Researcher: The target is a bacterial glutathione transferase: MAKPRLISFKICPFVQRSVILLKEKNIDFDIAYIDLSEPPEWFLTLSPTGKVPVLEVEGKVLFESAIINEYLDEVNPPSLHPDDPLEKAQNRAWMEFTSPLYMAFFKLMMSKTKEAGAEVILEANKQLDTLDKIKIQTPWFNGEKFSMVDISVAPLFVRLAFLKKHFGLDLLDGRTNLQAWSDKLLARETVINSVVEGFEDILMMRIKGAESFLVK

The starting minibinder is: SDYSGYPNAEKLEAARLFLAYVYPDMVVMLDNGSGLPLDFLEEQKEKAENMIDAVESLLAASDEHREELEKTLGNARDLAARLEAAIERKKS

The predicted pose of the binder on its target:
């Protein structure tokens, strides 16, 4: 495969999934981080939707992070999906289940009052309870083989750990299955190396700049 | 959130925070967050409209920071338009 280039912004959890996947497969890649408030003209020319993340490869552009990752898995065997079509479909359903939790994280960063923040936390807790009931086949979602579901949740666990560390907000408290899974993922080298230098400082600056209840 | 009566220095700081931290995160949410509640969308639209008014006031008062303020104004107008479209889709 020709050298792929990812395009996104520095704290994007969706491109982070792609970075983890490429590192897991030992694929050399470029990544360009842009300022979404002033996208460069070359990006506006390149991207048909103007959205991030984008994969540029072989002079072509692919968008939608889930689709980018399915493509990267398919063209770089061995697959990180189970072989059975029903198991693969079930894995994909769980990967899609995590999207609302990423929106909850963005909403927390932008919630100016404790009341608004509490409503976001309440809804996130329902989703986390559902996720905690998954009987994973340890050490990873599908057993011994690290898989696409593990990649899809790793950026979430990075952000949940950030909330606990900096604000004492422990959304995994009492969720022993998720906590054990998170501990393994956060120790994995490809996950550790999936964020930019200064990642936590950038998140903190955005939380403060949006005047989040988290810093009040 | 209405900046009416704020000193110009505070309006300028608000415009900088909007450009750096509010606009990008709202674009991400609108691009990736189907099913955002109507009251959330309406609240964010009001905030974008208040930013438009604040930046227009600053541009009317001085040529200082014009390029930066014109960028913020463009992004605030873009965000307000995106939010209006999302609100109309939910009401139809």
């Amino acid at each position: 495969m020709a050298k792929p280039r990812l395009i996104s912004f520095k704290i994007c959890p969706f491109v982070q999934r792609s970075v983890i996947l490429l590192k897991e497969k030992n694929i050399d890649f470029d990544i360009a981080y842009i300022d979404l408030s002033e996208p460069p003209e070359w990006f506006l020319t390149l991207s048909p939707t103007g959205k991030v993340p984008v994969l540029e490869v072989e002079g072509k552009v692919l968008f939608e992070s889930a689709i980018i990752n399915e493509y990267l898995d398919e063209v770089n065997p061995p697959s990180l999906h189970p072989d059975d079509p029903l198991e693969k479909a079930q894995n994909r359903a769980w990967m899609e289940f995590t999207s609302p939790l990423y929106m909850a994280f963005f909403k927390l960063m932008m919630s100016k009052t404790k009341e608004a923040g509490a409503e976001v936390i309440l809804e996130a807790n329902k989703q986390l309870d559902t996720l905690d009931k998954i009987k994973i086949q340890t050490p990873w979602f599908n057993g011994e083989k690290f898989s696409m579901v593990d990649i899809s949740v790793a950026p979430l666990f990075v952000r949940l750990a950030f909330l606990k560390k900096h604000f004492g907000l422990d959304l995994l408290d009492g969720r022993t299955n998720l906590q054990a899974w998170s501990d393994k993922l956060l120790a994995r080298e490809t996950v550790i190396n999936s964020v930019v230098e200064g990642f936590e400082d950038i998140l903190m600056m955005r939380i403060k700049g949006a005047e989040s209840f988290l810093v009040k | 959130s209405d900046y009416s009566g704020y000193p110009n220095a505070e309006k300028l700081e608000a415009a900088r925070l909007f450009l750096a931290y509010v606009y990008p995160d709202m674009v991400v949410m609108l691009d990736n967050g189907s099913g955002l509640p109507l009251d959330f969308l309406e609240e964010q639209k009001e905030k974008a409209e208040n930013m438009i008014d604040a930046v227009e006031s600053l541009l009317a008062a001085s040529d200082e920071h014009r390029e930066e303020l014109e960028k913020t104004l463009g992004n605030a107008r873009d965000l307000a338009a995106r939010l209006e479209a999302a609100i109309e889709r939910k009401k139809s």

Modeller: All structures and mutation effects here are computed predictions, not measurements.

Researcher: Binder D31, in helix 1, rests against target K51. What would you expect from D31→Y?

Modeller: Weaker binding than the start, our first reference. The variant has no reliable predicted pose. Removing an acid beside a lysine may hurt, as may the added bulk.

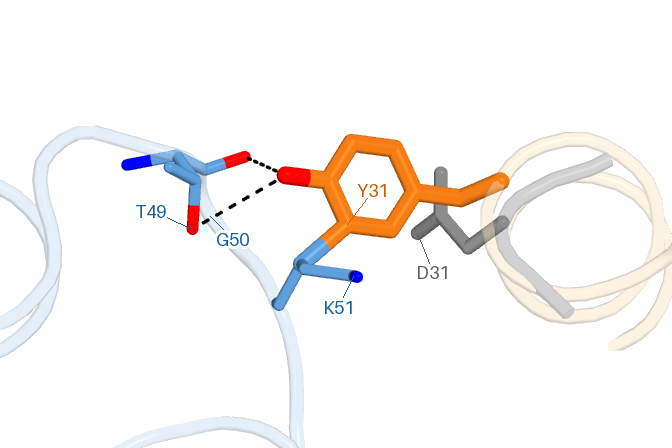
D31→Y near target T49, G50 and K51, with the old side chain gray, the new one orange and target residues blue. Here and below, any dashes link polar atoms that lie close in one sampled model; a bond that most other predictions lack is treated as absent in the text.

Researcher: Y21, in binder helix 1, lies against target M205, R206 and G209. How does Y21→E alter recognition?

Modeller: Predicted recognition worsens, and the binder's placement becomes uncertain. Glutamate probably cannot replace the ring's broad contact with that target helix.

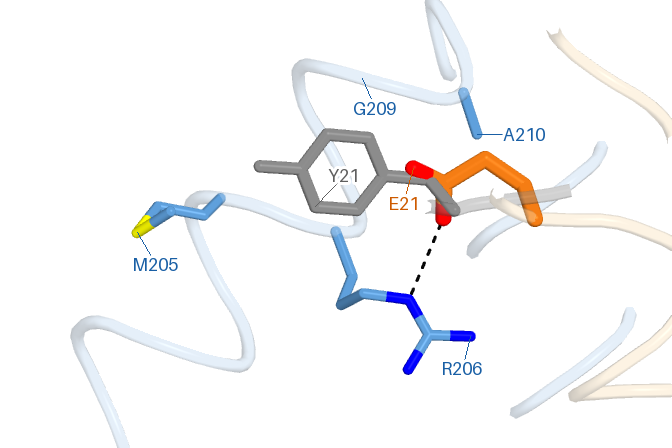
Y21→E beside target M205, R206, G209 and A210.

Researcher: Binder P24, in helix 1, touches target L36. Is P24→Y predicted to bind more strongly?

Modeller: No, more weakly, with no dependable pose. Tyrosine may be too large for the space proline occupies.

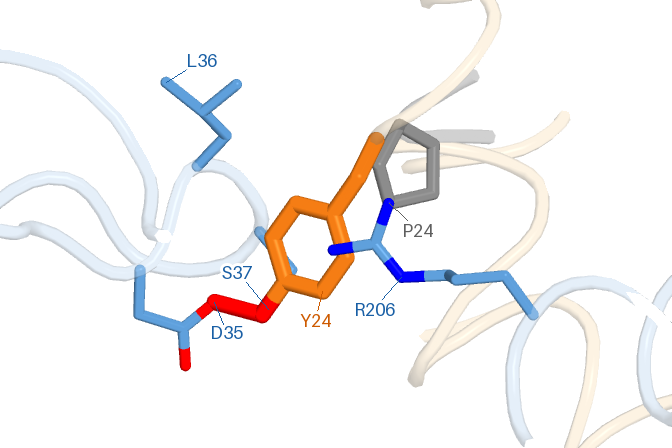
P24→Y with target D35, L36, S37 and R206.

Researcher: L17, in binder helix 1, meets target G209. Briefly: L17→F and binding?

Modeller: Impairs it, by prediction. No clear arrangement emerges, but glycine lets a neighbour approach the backbone closely, where a rigid ring might fit poorly.

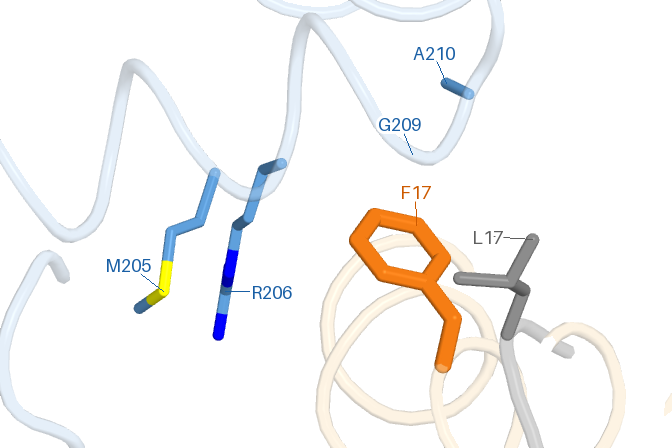
L17→F near target G209 and A210.

Researcher: Back to binder D31, against target K51. What would you expect from D31→E?

Modeller: Expect weaker binding, likely. The modelled complex is uncertain. Since keeping the charge does not suffice, aspartate's shortness may be what both glutamate and tyrosine lack.

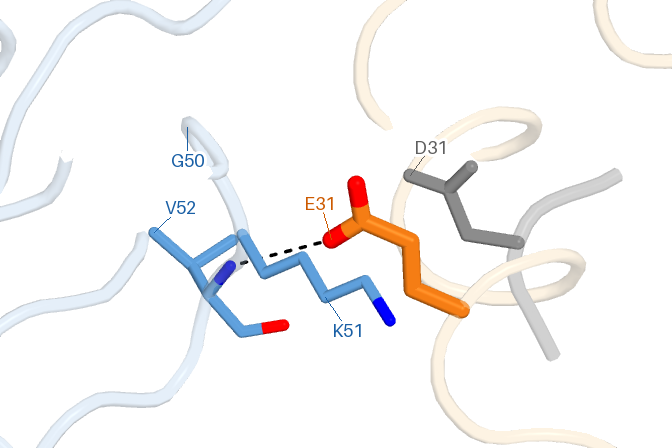
D31→E beside target G50, K51 and V52.

Researcher: How does Y21→V, replacing the binder's ring on target M205, R206 and G209, alter recognition?

Modeller: It is predicted to worsen, leaving no convincing pose. Valine is hydrophobic but probably too short to cover this patch, and it is less suited to helices.

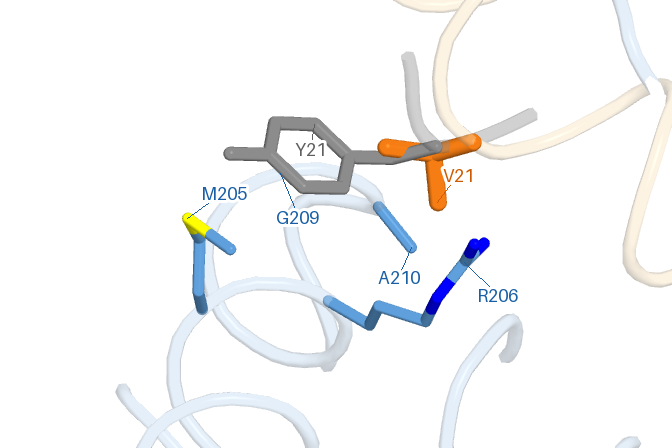
Y21→V with target M205, R206, G209 and A210.

Researcher: Binder N75, in helix 3, hydrogen-bonds to the backbone of target S37. Is N75→L predicted to bind more strongly?

Modeller: No, it appears weaker, and the binder cannot be placed reliably. Leucine's side chain cannot form that bond, which plausibly explains the loss.

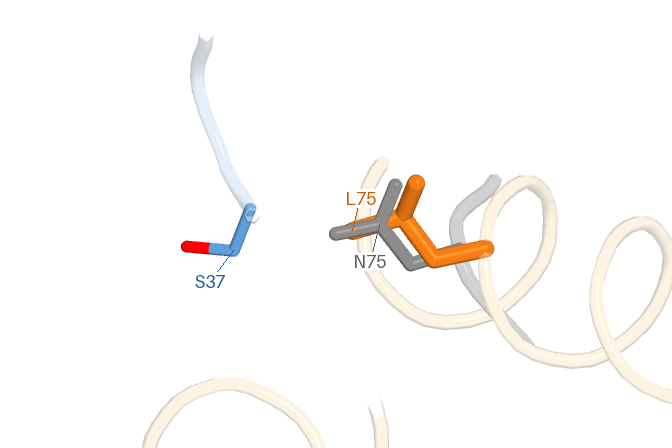
N75→L beside target S37.

Researcher: Binder K71, also in helix 3, lies against target E38 in a salt bridge. K71→E and binding?

Modeller: Predicted binding falls, and the pose is doubtful. Reversing the charge probably turns attraction into repulsion. The start remains the reference.

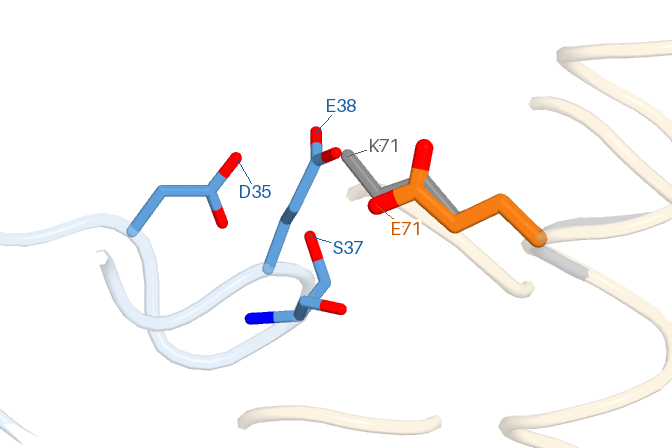
K71→E, overlaid on the reference pose, with target D35, S37 and E38.

Researcher: L19, in binder helix 1, touches target S37. What would you expect from L19→K?

Modeller: Expect much stronger binding. K19 forms salt bridges with target D35 and E38 and hydrogen bonds with S37, one involving backbone. Binder V22 also gains contact with target A210. Lysine seems to complement this acidic, polar loop as leucine cannot. This variant becomes the reference.

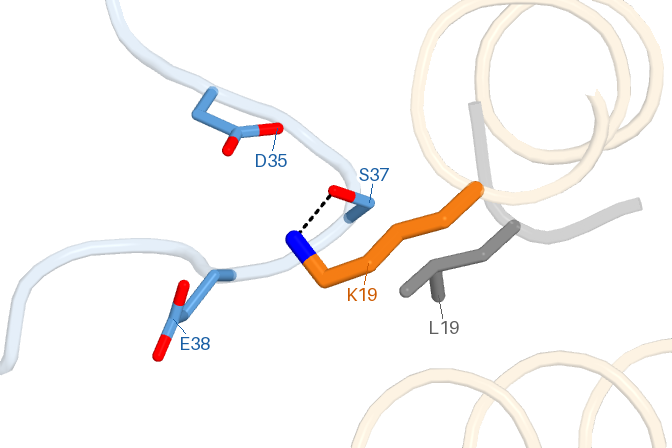
L19→K with target D35, S37 and E38.

Researcher: With K19 in place, binder Y21 sits on target M205 and R206. How does Y21→R alter recognition?

Modeller: Predicted recognition worsens sharply, with no trustworthy pose. Arginine may repel target R206, though the loss shared by all three replacements is the aromatic ring.

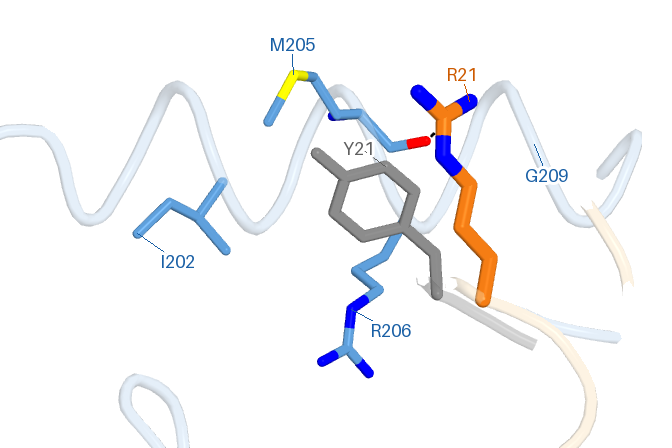
Y21→R near target I202, M205, R206 and G209.

Researcher: Binder M26, in helix 1, contacts target M110. Is M26→N predicted to bind more strongly?

Modeller: No, far more weakly, and its placement is unclear. Short, polar asparagine probably cannot maintain the hydrophobic contact the two methionines share.

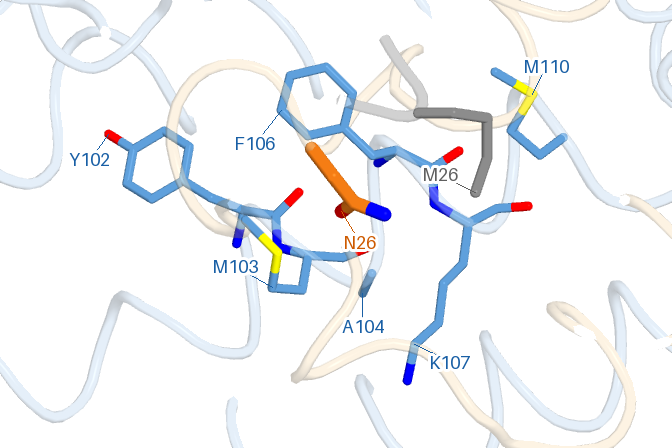
M26→N, overlaid on the reference pose, with target F106, K107 and M110.

Researcher: And M26→K, at that same binder contact with target M110?

Modeller: It greatly impairs predicted binding, again without a credible pose. Lysine has the length but carries a charge, suggesting that this position needs nonpolar character.

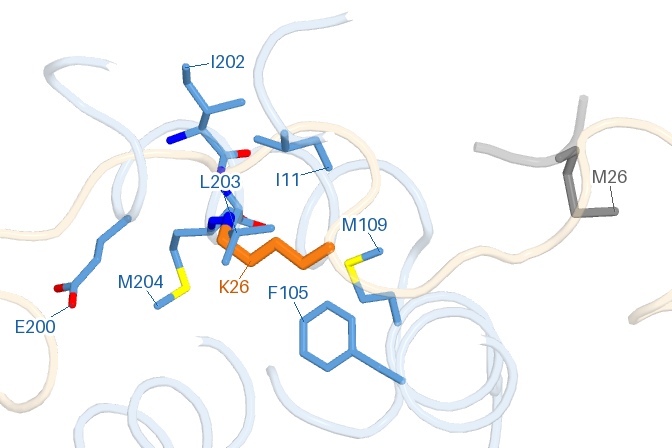
M26→K, overlaid on the reference pose, with target residues including F105, M109 and I202.

Researcher: P37, in a binder loop, only grazes target K107. What would you expect from P37→Y?

Modeller: Expect roughly unchanged binding. Y37 reaches target E123 and hydrogen-bonds to it, but a peripheral bond may gain little over bonding to water. The reference keeps proline.

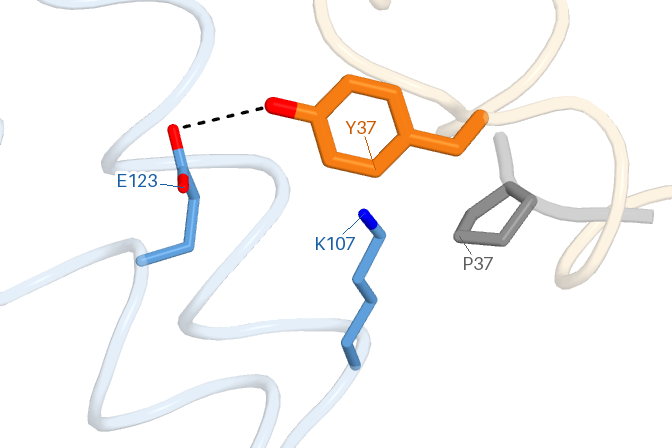
P37→Y with target K107 and E123.

Researcher: Binder D25, in helix 1, touches target F106 and R206, forming a salt bridge with the latter. How does D25→V alter recognition?

Modeller: Predicted recognition is about the same. V25 lies against target F106 and M110, binder V22 also reaches M110, and binder A20 gains a backbone hydrogen bond with target R206. These gains may offset the lost bridge. D25 stays.

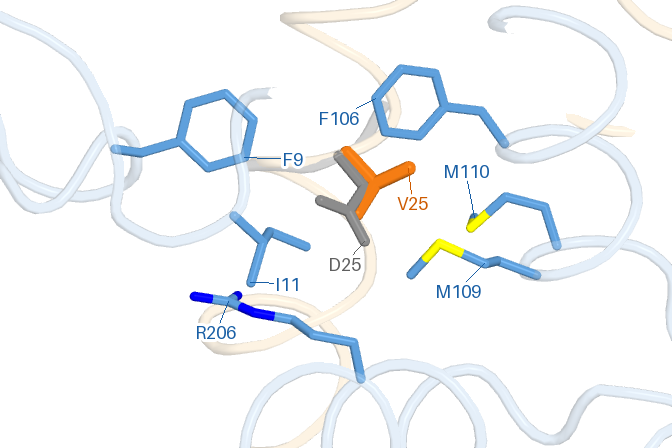
D25→V near target F106, M110 and R206.

Researcher: V28, in binder helix 1, meets target F9 and F106. Is V28→F predicted to bind more strongly?

Modeller: Yes, it appears to. F28 keeps both contacts and adds target C12, P13, F14 and M103. The ring probably fills a hydrophobic pocket that valine only partly occupies. F28 joins K19 in the reference.

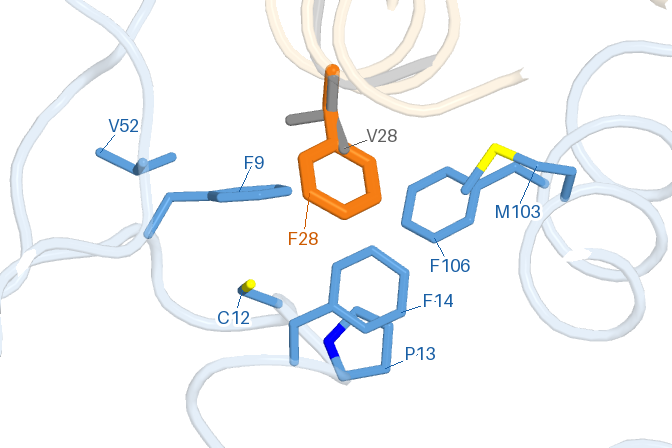
V28→F among target F9, C12, P13, F14, M103 and F106.

Researcher: G33, in a binder loop, just brushes target M103. Briefly: G33→F and binding?

Modeller: Improves it, in the prediction. F33 nestles against target F14, Y102, M103 and F106. Binder P24, L36 and P37 gain contacts with target S37, M103 and K107, respectively. In exchange, binder F28 and M29 lose target M103, and binder D25 loses target F106. Burying a ring among aromatic neighbours likely outweighs those losses. F33 is carried forward.

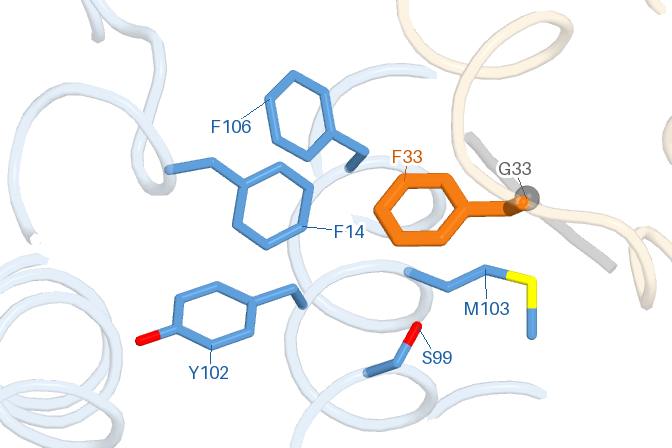
G33→F among target F14, Y102, M103 and F106.

Researcher: Binder P24 now touches target L36 and S37. Is P24→S predicted to bind more strongly?

Modeller: No, it appears comparable. S24 keeps only the L36 contact, while binder V22 gains target G209 and binder Y23 gains target L36. Given the earlier tyrosine result, small size may matter more here than proline's ring. The reference keeps P24.

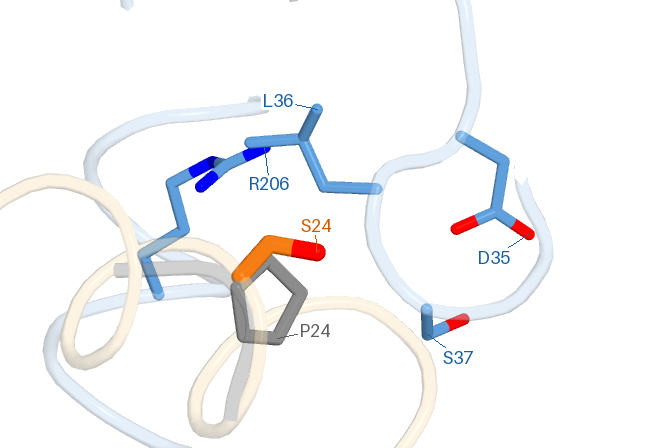
P24→S beside target D35, L36, S37 and R206.

Researcher: Which design ranks best overall?

Modeller: The one combining L19→K, V28→F and G33→F. It ranks far above the start and has a confidently predicted interface: SDYSGYPNAEKLEAARLFKAYVYPDMVFMLDNFSGLPLDFLEEQKEKAENMIDAVESLLAASDEHREELEKTLGNARDLAARLEAAIERKKS

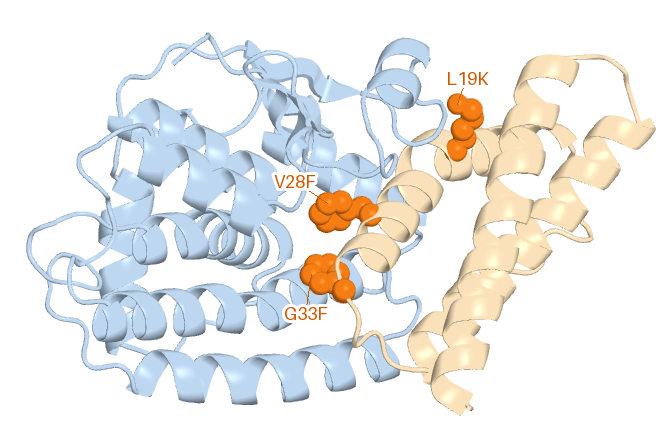
The final complex, with the target pale blue, the binder pale orange and the side chains from L19→K, V28→F and G33→F as orange spheres.

Researcher: What does this target want from a binder?

Modeller: The predictions favor an interface carried by binder helix 1 and the loop after it. Phenylalanines at binder 28 and 33 suit the hydrophobic region around target F9, F14, Y102, M103 and F106. Binder 21 favors its aromatic ring against target M205 and R206, and binder 26 its nonpolar methionine against target M110.

The target loop from D35 to E38 favors positive charges and hydrogen-bond donors, supplied by binder K19, K71 and N75, while target K51 prefers the short acid at binder 31. Binder 24 tolerates serine, 25 valine and 37 tyrosine, without clear benefit, so an extra contact need not mean a gain.

The predictions disfavor large rings at binder 17, 24 and 31, polar or charged replacements at 26, an acid at 71, and losing either the ring at 21 or the hydrogen bond at 75. Those variants lack reliable poses, so the structural reasons for avoiding them remain inferences.